The target is a DUF6913 domain-containing protein from Flavobacterium.

Target sequence: MRVVFQRKKALLADLVSKGIVEENIKIVVYKDKIDKKEAYTCPTFGIKNLNLKGEITENLLKDFIKEEFDLLISYYDIEKAMLMLVTQNSKAKFKVGFTSIDKRLNRVMIDTNVREHKVFVNELFKYLKNIKPNII

Starting binder: MRRIAIQIDFGRGRKKVNSKKRQALAKKIVRALEKYLASGESLSAERRFFLVLLLKQLEKEFEEDDEEEEEEEEDD

Predicted structure:
């Protein structure tokens, strides 16, 4: 729990330090194995939230996919089907992720990994200032 | 107002093992979605079933990792 919690906090803190208003950020968390005994502080989903008909069964995740966010940050550097489905189906106007993920999913791909949150945020904001300045 | 969405993978750190299998399955899912989106159609029941089959195959690969971890903790 502490490593997962710290990674989320570090990313969020870096985004806020760049001027993003925290109340404008929605976060969903994917886990390979959901433990129903654990108290999760954010909306959390896993592969069990996809039924045999291919429908997402978590209402918060459905709403997340349908909302037309200005930016979707897909913060995973290993390809996992559920995360990739959310990335592809999301109605976000601009999608960013890592170069280790299929290049067709995201418009901008940053060449780093999930452990290097400062590198990710710095490179993201370089792109935003040059290509999408109205986001920041 | 700028609305930002973040999805974060807080899964396990065993991504180096079998990553090629996961990438291949994920690419199949993305390609299936890409063909669907290019057609302009809504997601049909047949397409959803195909995606479910691909996701269940990927799930089996995660279950194998889980079983290895559980076996190490269980005294059999």
């Amino acid at each position: 729990m502490r490593v997962v919690f710290q990674r989320k906090k570090a990313l969020l803190a870096d985004l806020v330090s760049k001027g993003i208003v925290e109340e404008n950020i929605k976060i969903v968390v994917y886990k390979d194995k959901i433990d129903k005994k654990e108290a999760y502080t954010c909306p959390t989903f896993g592969i069990k939230n996809l039924n045999l008909k291919g429908e997402i069964t978590e209402n918060l995740l459905k709403d997340f996919i349908k909302e037309e966010f200005d930016l979707l940050i897909s913060y995973y550097d290993i390809e996992k089907a559920m995360l990739m489905l959310v990335t592809q189906n999301s109605k976000a106007k601009f999608k960013v992720g890592f170069t280790s993920i299929d290049k067709r999913l995201n418009r901008v791909m940053i060449d780093t990994n999930v452990r290097e949150h400062k590198v990710f945020v710095n490179e993201l904001f370089k792109y935003l200032k040059n290509i999408k300045p109205n986001i920041i | 107002m700028r609305r930002i969405a973040i999805q974060i993978d807080f899964g396990r750190g065993r991504k180096k093992v079998n990553s090629k299998k996961r990438q291949a399955l994920a690419k199949k899912i993305v390609r299936a979605l890409e063909k669907y989106l290019a057609s302009g159609e809504s997601l049909s029941a047949e397409r959803r079933f195909f995606l479910v089959l691909l996701l269940k195959q990927l799930e089996k690969e995660f279950e194998e990792d889980d079983e290895e971890e559980e076996e190490e903790e269980e005294d059999d």

All structures and binding outcomes here are computed predictions, with no experiments behind them.

## Candidate 1: Q7Y, D9L, E59F

This trio of binder mutations was predicted to impair binding relative to the starting design, which remained the parent. On the binder's strand, Q7 had hydrogen-bonded to target S74 and T87, and D9 had formed a salt bridge with target K80. E59, in the second helix, had no steady contact. The candidate could not be placed reliably. Losing the polar pairings may have mattered, but no single mutation could be blamed.

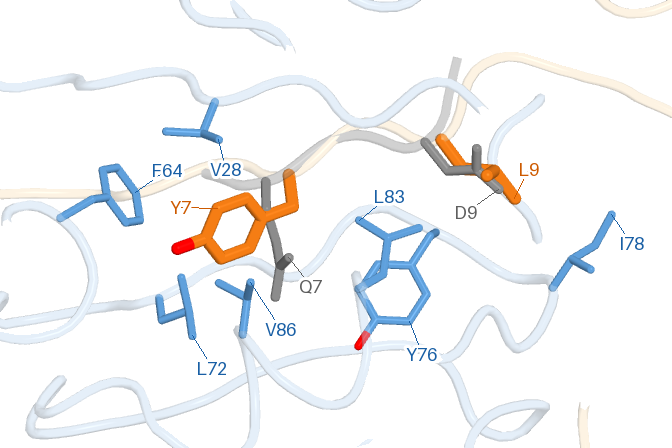
Q7Y and D9L near target V28, Y76, L83 and V86, with old side chains in gray, new ones in orange and target residues in blue. The close-ups each come from a single predicted structure, whose polar contacts are dashed; a bond that most other predictions lack is treated as absent in the text.

## Candidate 2: I6Q

With I6Q, the design was expected to be a weaker binder. The strand's I6 had nestled among target L11, I25, I27 and I73, while its backbone paired with target K26 and V28. The glutamine version had no dependable binding geometry, probably because a polar amide is costly to bury among aliphatic side chains.

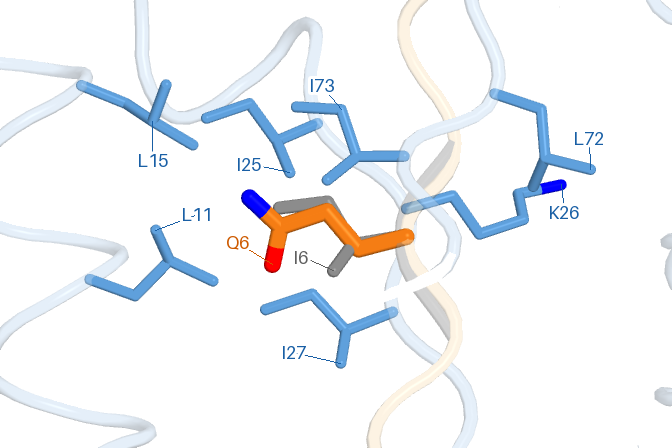
I6Q among target L11, I25, I27 and I73.

## Candidate 3: R12Y, F49K, L55R

Together these left predicted binding about unchanged, and the parent was kept. Loop residue R12 had only grazed target D32, and tyrosine found no lasting partner. In the second helix, K49 brought a positive charge near target R104, where F49 had made no steady contact, and R55 gave up the leucine's contact with target L50. Binder A32 newly reached target L52, so small gains and losses may have cancelled.

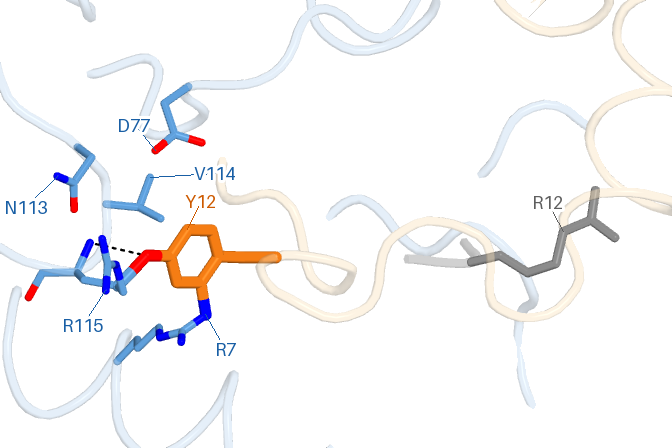
R12Y with target R7, D77 and R115, the old binder overlaid on the new pose.

## Candidate 4: L55I

L55I was predicted to improve binding greatly, and this candidate became the parent. The contacts at that position did not explain why: L55 had touched target L50, whereas I55 had no steady partner. The pose shifted, however. R22 in the binder's first helix gained contacts with target D32 and I47, while binder D9 lost those with target Y75 and Y76. The β-branched isoleucine may have acted indirectly, by changing how the helices settled.

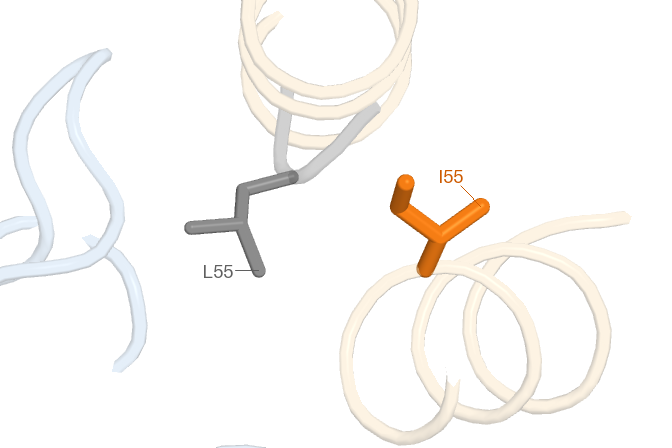
L55I with the old binder overlaid on the new pose, and no target residue near enough to draw.

## Candidate 5: L54T

The complex was predicted to be strongly destabilized by L54T. In the parent, this second-helix leucine had rested against target L50. Threonine only brushed target A81 and L85, and binder F50 lost its hold on target L85. A shorter, partly polar side chain probably filled this hydrophobic patch poorly, and threonine also favors helices less than leucine does.

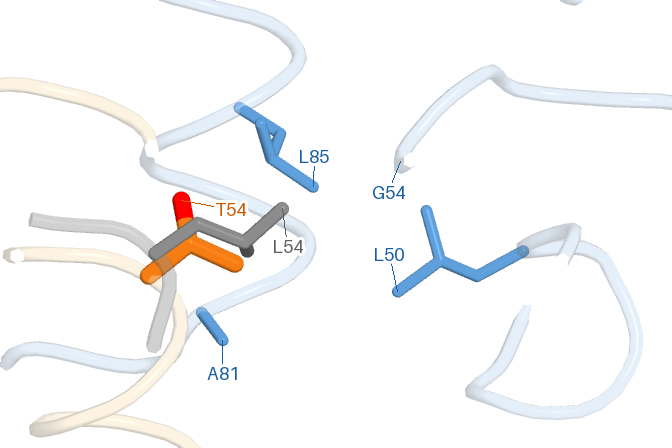
L54T beside target L50, A81 and L85.

## Candidate 6: R3K, Q7I, F10R

This combination was expected to be a much weaker binder. K3 preserved the salt bridge to target E67. I7 made hydrophobic contacts, including target V28, F64 and L72, but could not reproduce the glutamine's side-chain hydrogen bonds. Just past the strand, R10 stayed against target V4, V29 and K31 as F10 had, gaining a salt bridge to target E38 but putting like charges together at K31. Binder R22 also lost its contacts, and the damage could not be apportioned from this candidate alone.

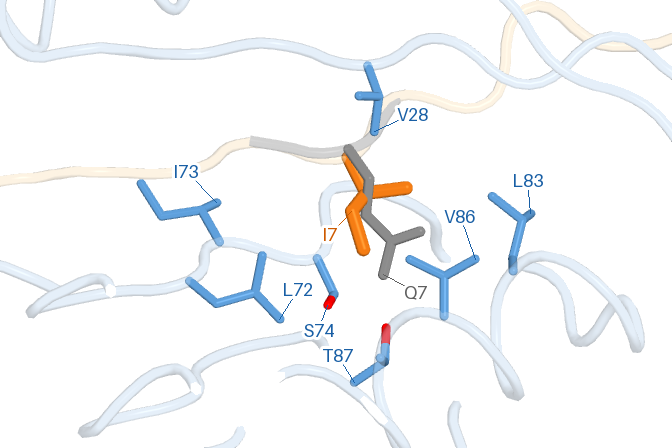
Q7I surrounded by target S74, L83, V86 and T87.

## Candidate 7: L54H

L54H was predicted to impair binding severely. The leucine had contacted target L50, but with histidine no trustworthy arrangement of the complex emerged. Both polar replacements, one small and one a ring, had now fared badly, suggesting that this site needed an aliphatic surface.

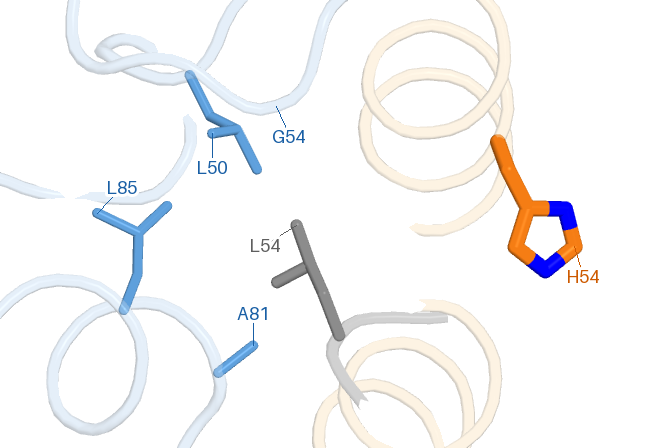
L54H near target L50, A81 and L85, the variant overlaid on the parent's pose.

## Candidate 8: R2S

Predicted binding hardly moved with R2S, so the parent stayed. In the binder's N-terminal loop, R2 had lain against target N134 and I135. Serine kept the backbone hydrogen bond to target N24, still touched I135, and hydrogen-bonded to its backbone instead of that of N134. Neither arginine's length nor its charge appeared necessary.

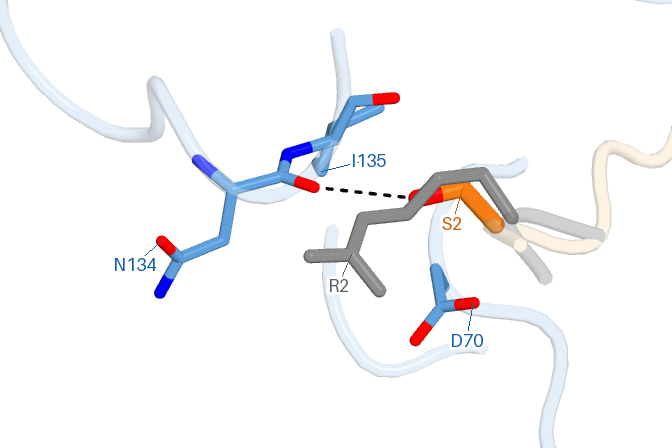
R2S next to target D70, N134 and I135.

## Candidate 9: A5G

The A5G candidate was expected to bind about as well as the parent and was not carried forward. The alanine's methyl group had touched target F64, F69 and L72. Glycine lost those contacts but kept the backbone hydrogen bonds to target L71 and I73, which suggested that strand pairing was this position's main contribution.

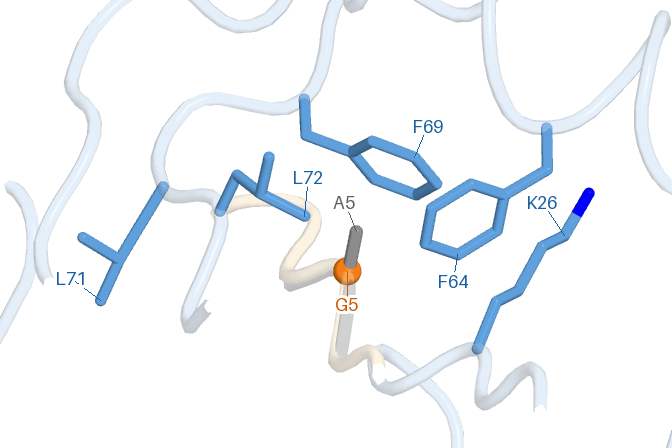
A5G facing target F64, F69 and L72.

## Candidate 10: K15R, F49T, F50Y

A large destabilization of the complex was predicted for these mutations. Loop residue K15 had no regular partner, but in the second helix F49 had leaned on target Q88 and R104, and F50 on target L85 and Q88. The candidate's placement was too uncertain to read new contacts. Removing one ring and adding a hydroxyl to its neighbor may have spoiled that packing, though neither change was tested alone.

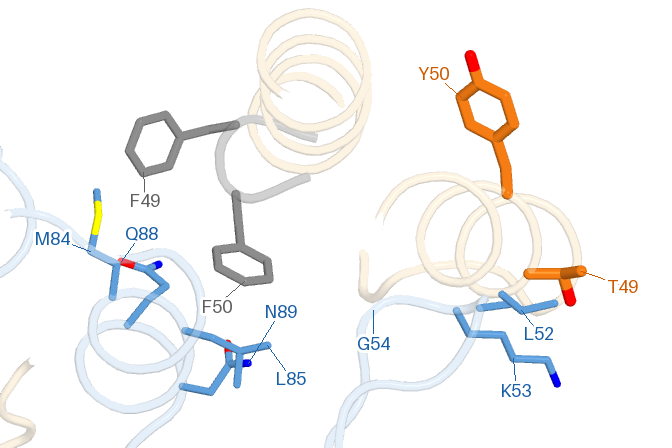
F50Y and F49T near target M84, L85 and Q88, the variant overlaid on the parent's pose.

## Candidate 11: R3S

R3S made no appreciable difference to predicted binding and was not kept. At the start of the strand, serine gave up the arginine's salt bridge to target E67, touched target F69, and retained the backbone pairing with target D70 and L71. The salt bridge seemed dispensable, although a new one between binder R47 and target E55 may have compensated.

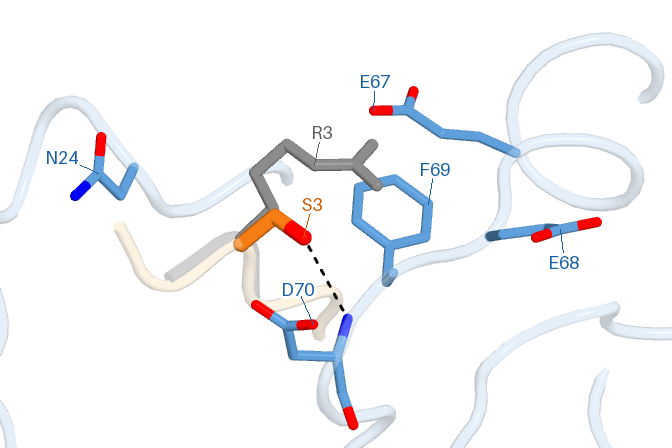
R3S alongside target E67, F69 and D70.

## Candidate 12: R3K

With R3K alone, the predicted stability of the complex was much the same, and the parent again stood. Lysine kept the salt bridge to target E67 and the backbone pairing, trading a hydrogen bond to the backbone of target E68 for contact with target F69. This made R3K an unlikely cause of candidate 6's predicted loss.

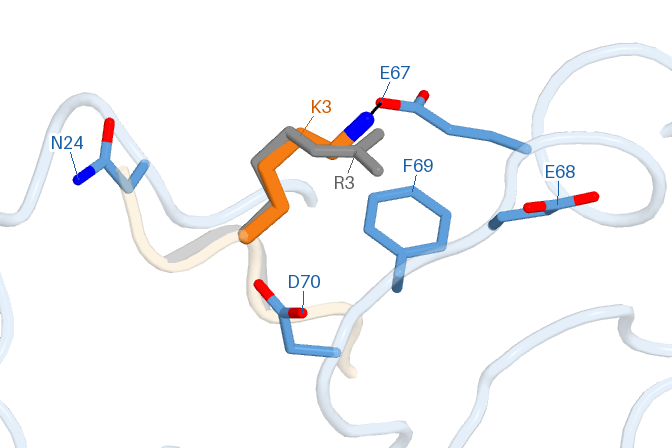
R3K with target E67, E68, F69 and D70.

## Candidate 13: A5V, A32G, E61L

These mutations were predicted to impair binding sharply. V5 kept the strand pairing but, despite its extra bulk, lost contact with target F64. In the first helix, G32 barely reached target L52, which alanine had packed against. In the second, L61 lost the glutamate's contact with target K80 and its hydrogen bond to the backbone of target A81. Crowding, a looser helix or the lost polar contact could each have contributed.

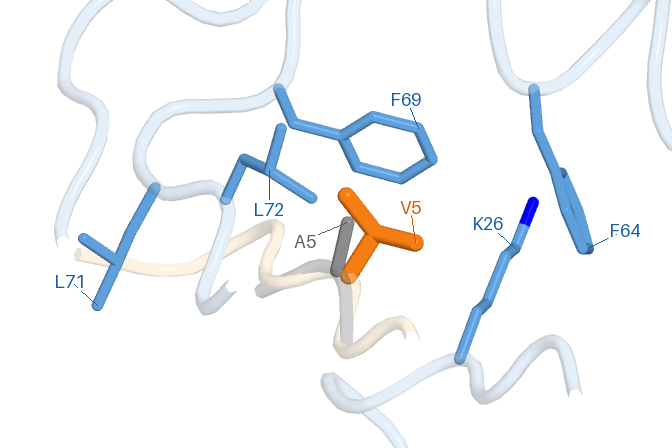
A5V beside target F64, F69 and L72.

## Candidate 14: L51V

L51V was expected to make a far weaker binder, and no reliable pose was found. The second-helix L51 had only skimmed target K53, so direct contacts did not account for the result. The leucine may have supported the binder's own fold, a job for which the shorter, less helix-friendly valine could be ill suited.

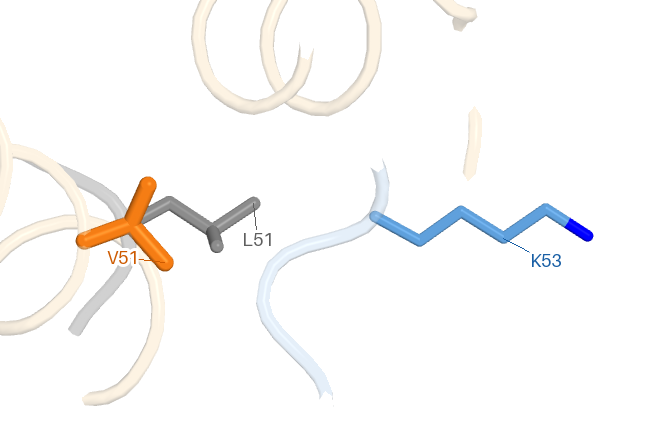
L51V near target K53, the variant overlaid on the parent's pose.

## Candidate 15: I29L

The predictions had I29L destabilizing the complex. Both isomers contacted target I47 and L50 from the first helix, but contacts elsewhere rearranged. Binder R22, K28 and L53 lost target I47, L52 and M84, respectively, while binder Y36 and R47 gained target K53 and E55. The different branching may have nudged the helices into a poorer fit.

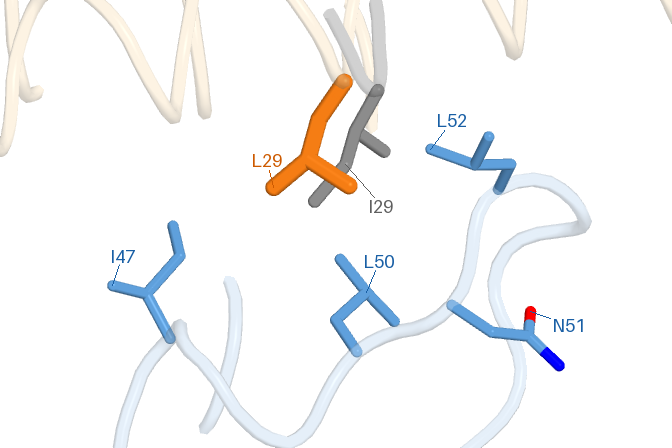
I29L against target I47, L50 and L52.

## Candidate 16: R2L, R3K, F49W

This set was predicted to improve binding, and all three mutations passed into the new parent. L2 contacted target D70 and I136 in place of N134 and I135, while K3 maintained the salt bridge to target E67. W49 lay against target Q88 and R104 as phenylalanine had, but with a broader ring. Binder F10 also gained contact with target F5. Since R3K alone had been neutral, R2L and F49W were the likelier contributors.

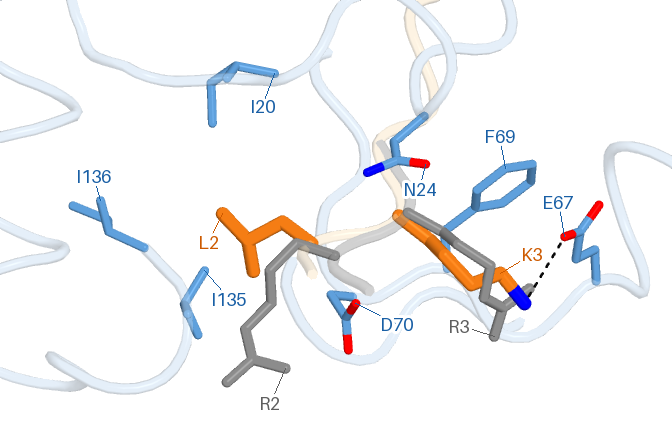
R3K and R2L near target E67, D70, I135 and I136.

## Candidate 17: Q7I, R22A, W49F

Compared with the new parent, this candidate was expected to be a much weaker binder. I7 again exchanged side-chain hydrogen bonds for hydrophobic contacts. A22 lost the arginine's packing against target K33 and I47, though it also removed a positive charge near target K48. F49 touched target R104 but no longer Q88. Each mutation surrendered something, so the cause remained ambiguous.

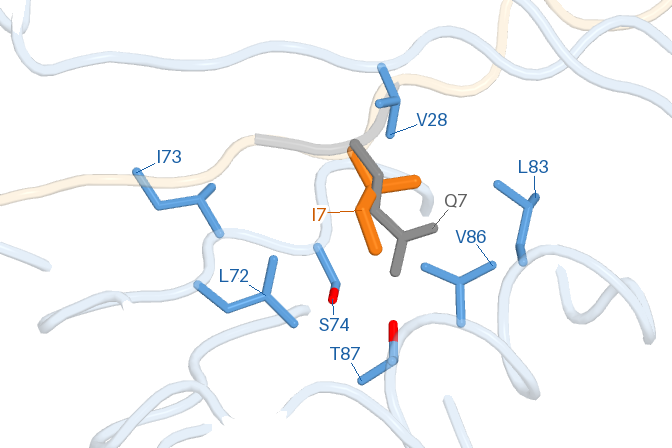
Q7I among target V28, L72, S74 and T87.

## Candidate 18: Q7I

On its own, Q7I was predicted to destabilize the complex greatly. The backbone still paired with target I73 and Y75, and isoleucine touched target V28, F64, L72, Y76, V86 and T87. Gone were the hydrogen bonds to target S74, T87 and the backbone of L83. Those polar groups probably needed a partner that hydrophobic packing could not supply. This mutation could plausibly explain much of the predicted loss in candidates 6 and 17.

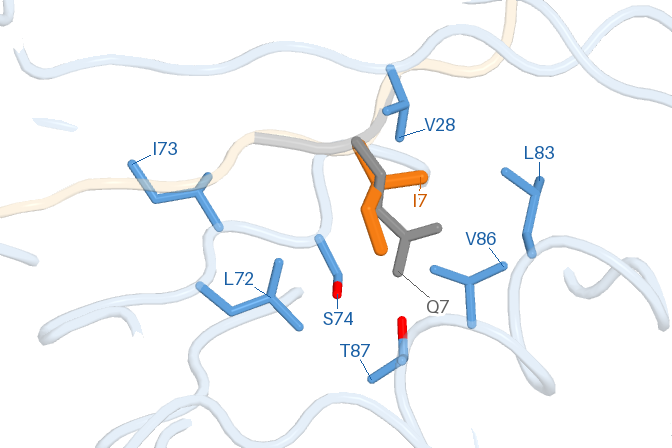
Q7I with target S74, L83, V86 and T87.

## Candidate 19: W49F

Reverting with W49F was predicted to impair binding, so tryptophan stayed. The smaller ring kept target R104 but lost Q88, and binder F50 lost contact with target M84. The indole probably spanned this surface better, which supported a role for F49W in candidate 16's predicted gain.

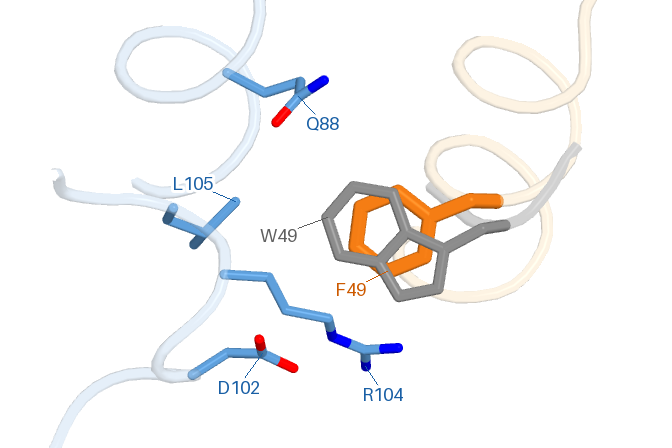
W49F beside target Q88, D102, R104 and L105.

## What the predictions favor

The best design was candidate 16, carrying R2L, R3K, F49W and L55I. It had a confidently modelled interface and was expected to be a far stronger binder than the starting design.

Final binder: MLKIAIQIDFGRGRKKVNSKKRQALAKKIVRALEKYLASGESLSAERRWFLVLLIKQLEKEFEEDDEEEEEEEEDD

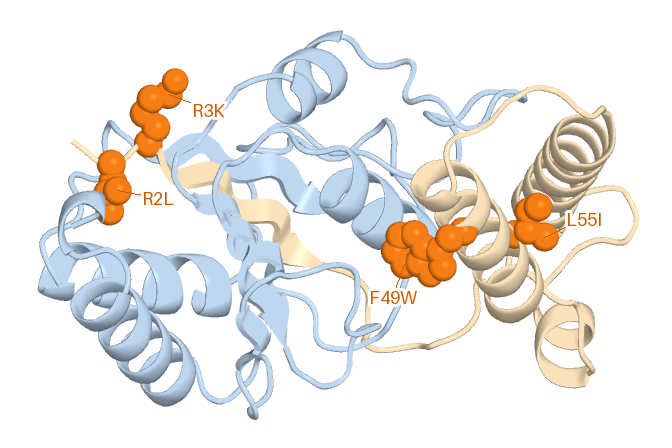
The final complex, with the target in pale blue, the binder in pale orange and side chains that differ from the start as orange spheres.

The predictions favored a binder strand, residues 3 to 8, paired by its backbone with target strands on both sides, around K26 to V28 and L71 to Y75. They favored a hydrophobic side chain at binder position 6, facing target L11, I25, I27 and I73, and glutamine at position 7 to hydrogen-bond with target S74 and T87. Positions 2 and 3 were tolerant, and position 5 accepted alanine or glycine.

On the binder's helices, they favored I29 against target I47 and L50, tryptophan at 49 across target Q88 and R104, and leucine at 54 against target A81 and L85. Binder F50 covered target M84, L85 and L105, but was never varied alone. L51 and I55 were also preferred, apparently for indirect reasons.

The predictions argued against polar side chains at binder positions 6 and 54, against trading Q7's hydrogen bonds for hydrophobic bulk, and against assuming that conservative swaps in the helices, such as I29L or L51V, are harmless.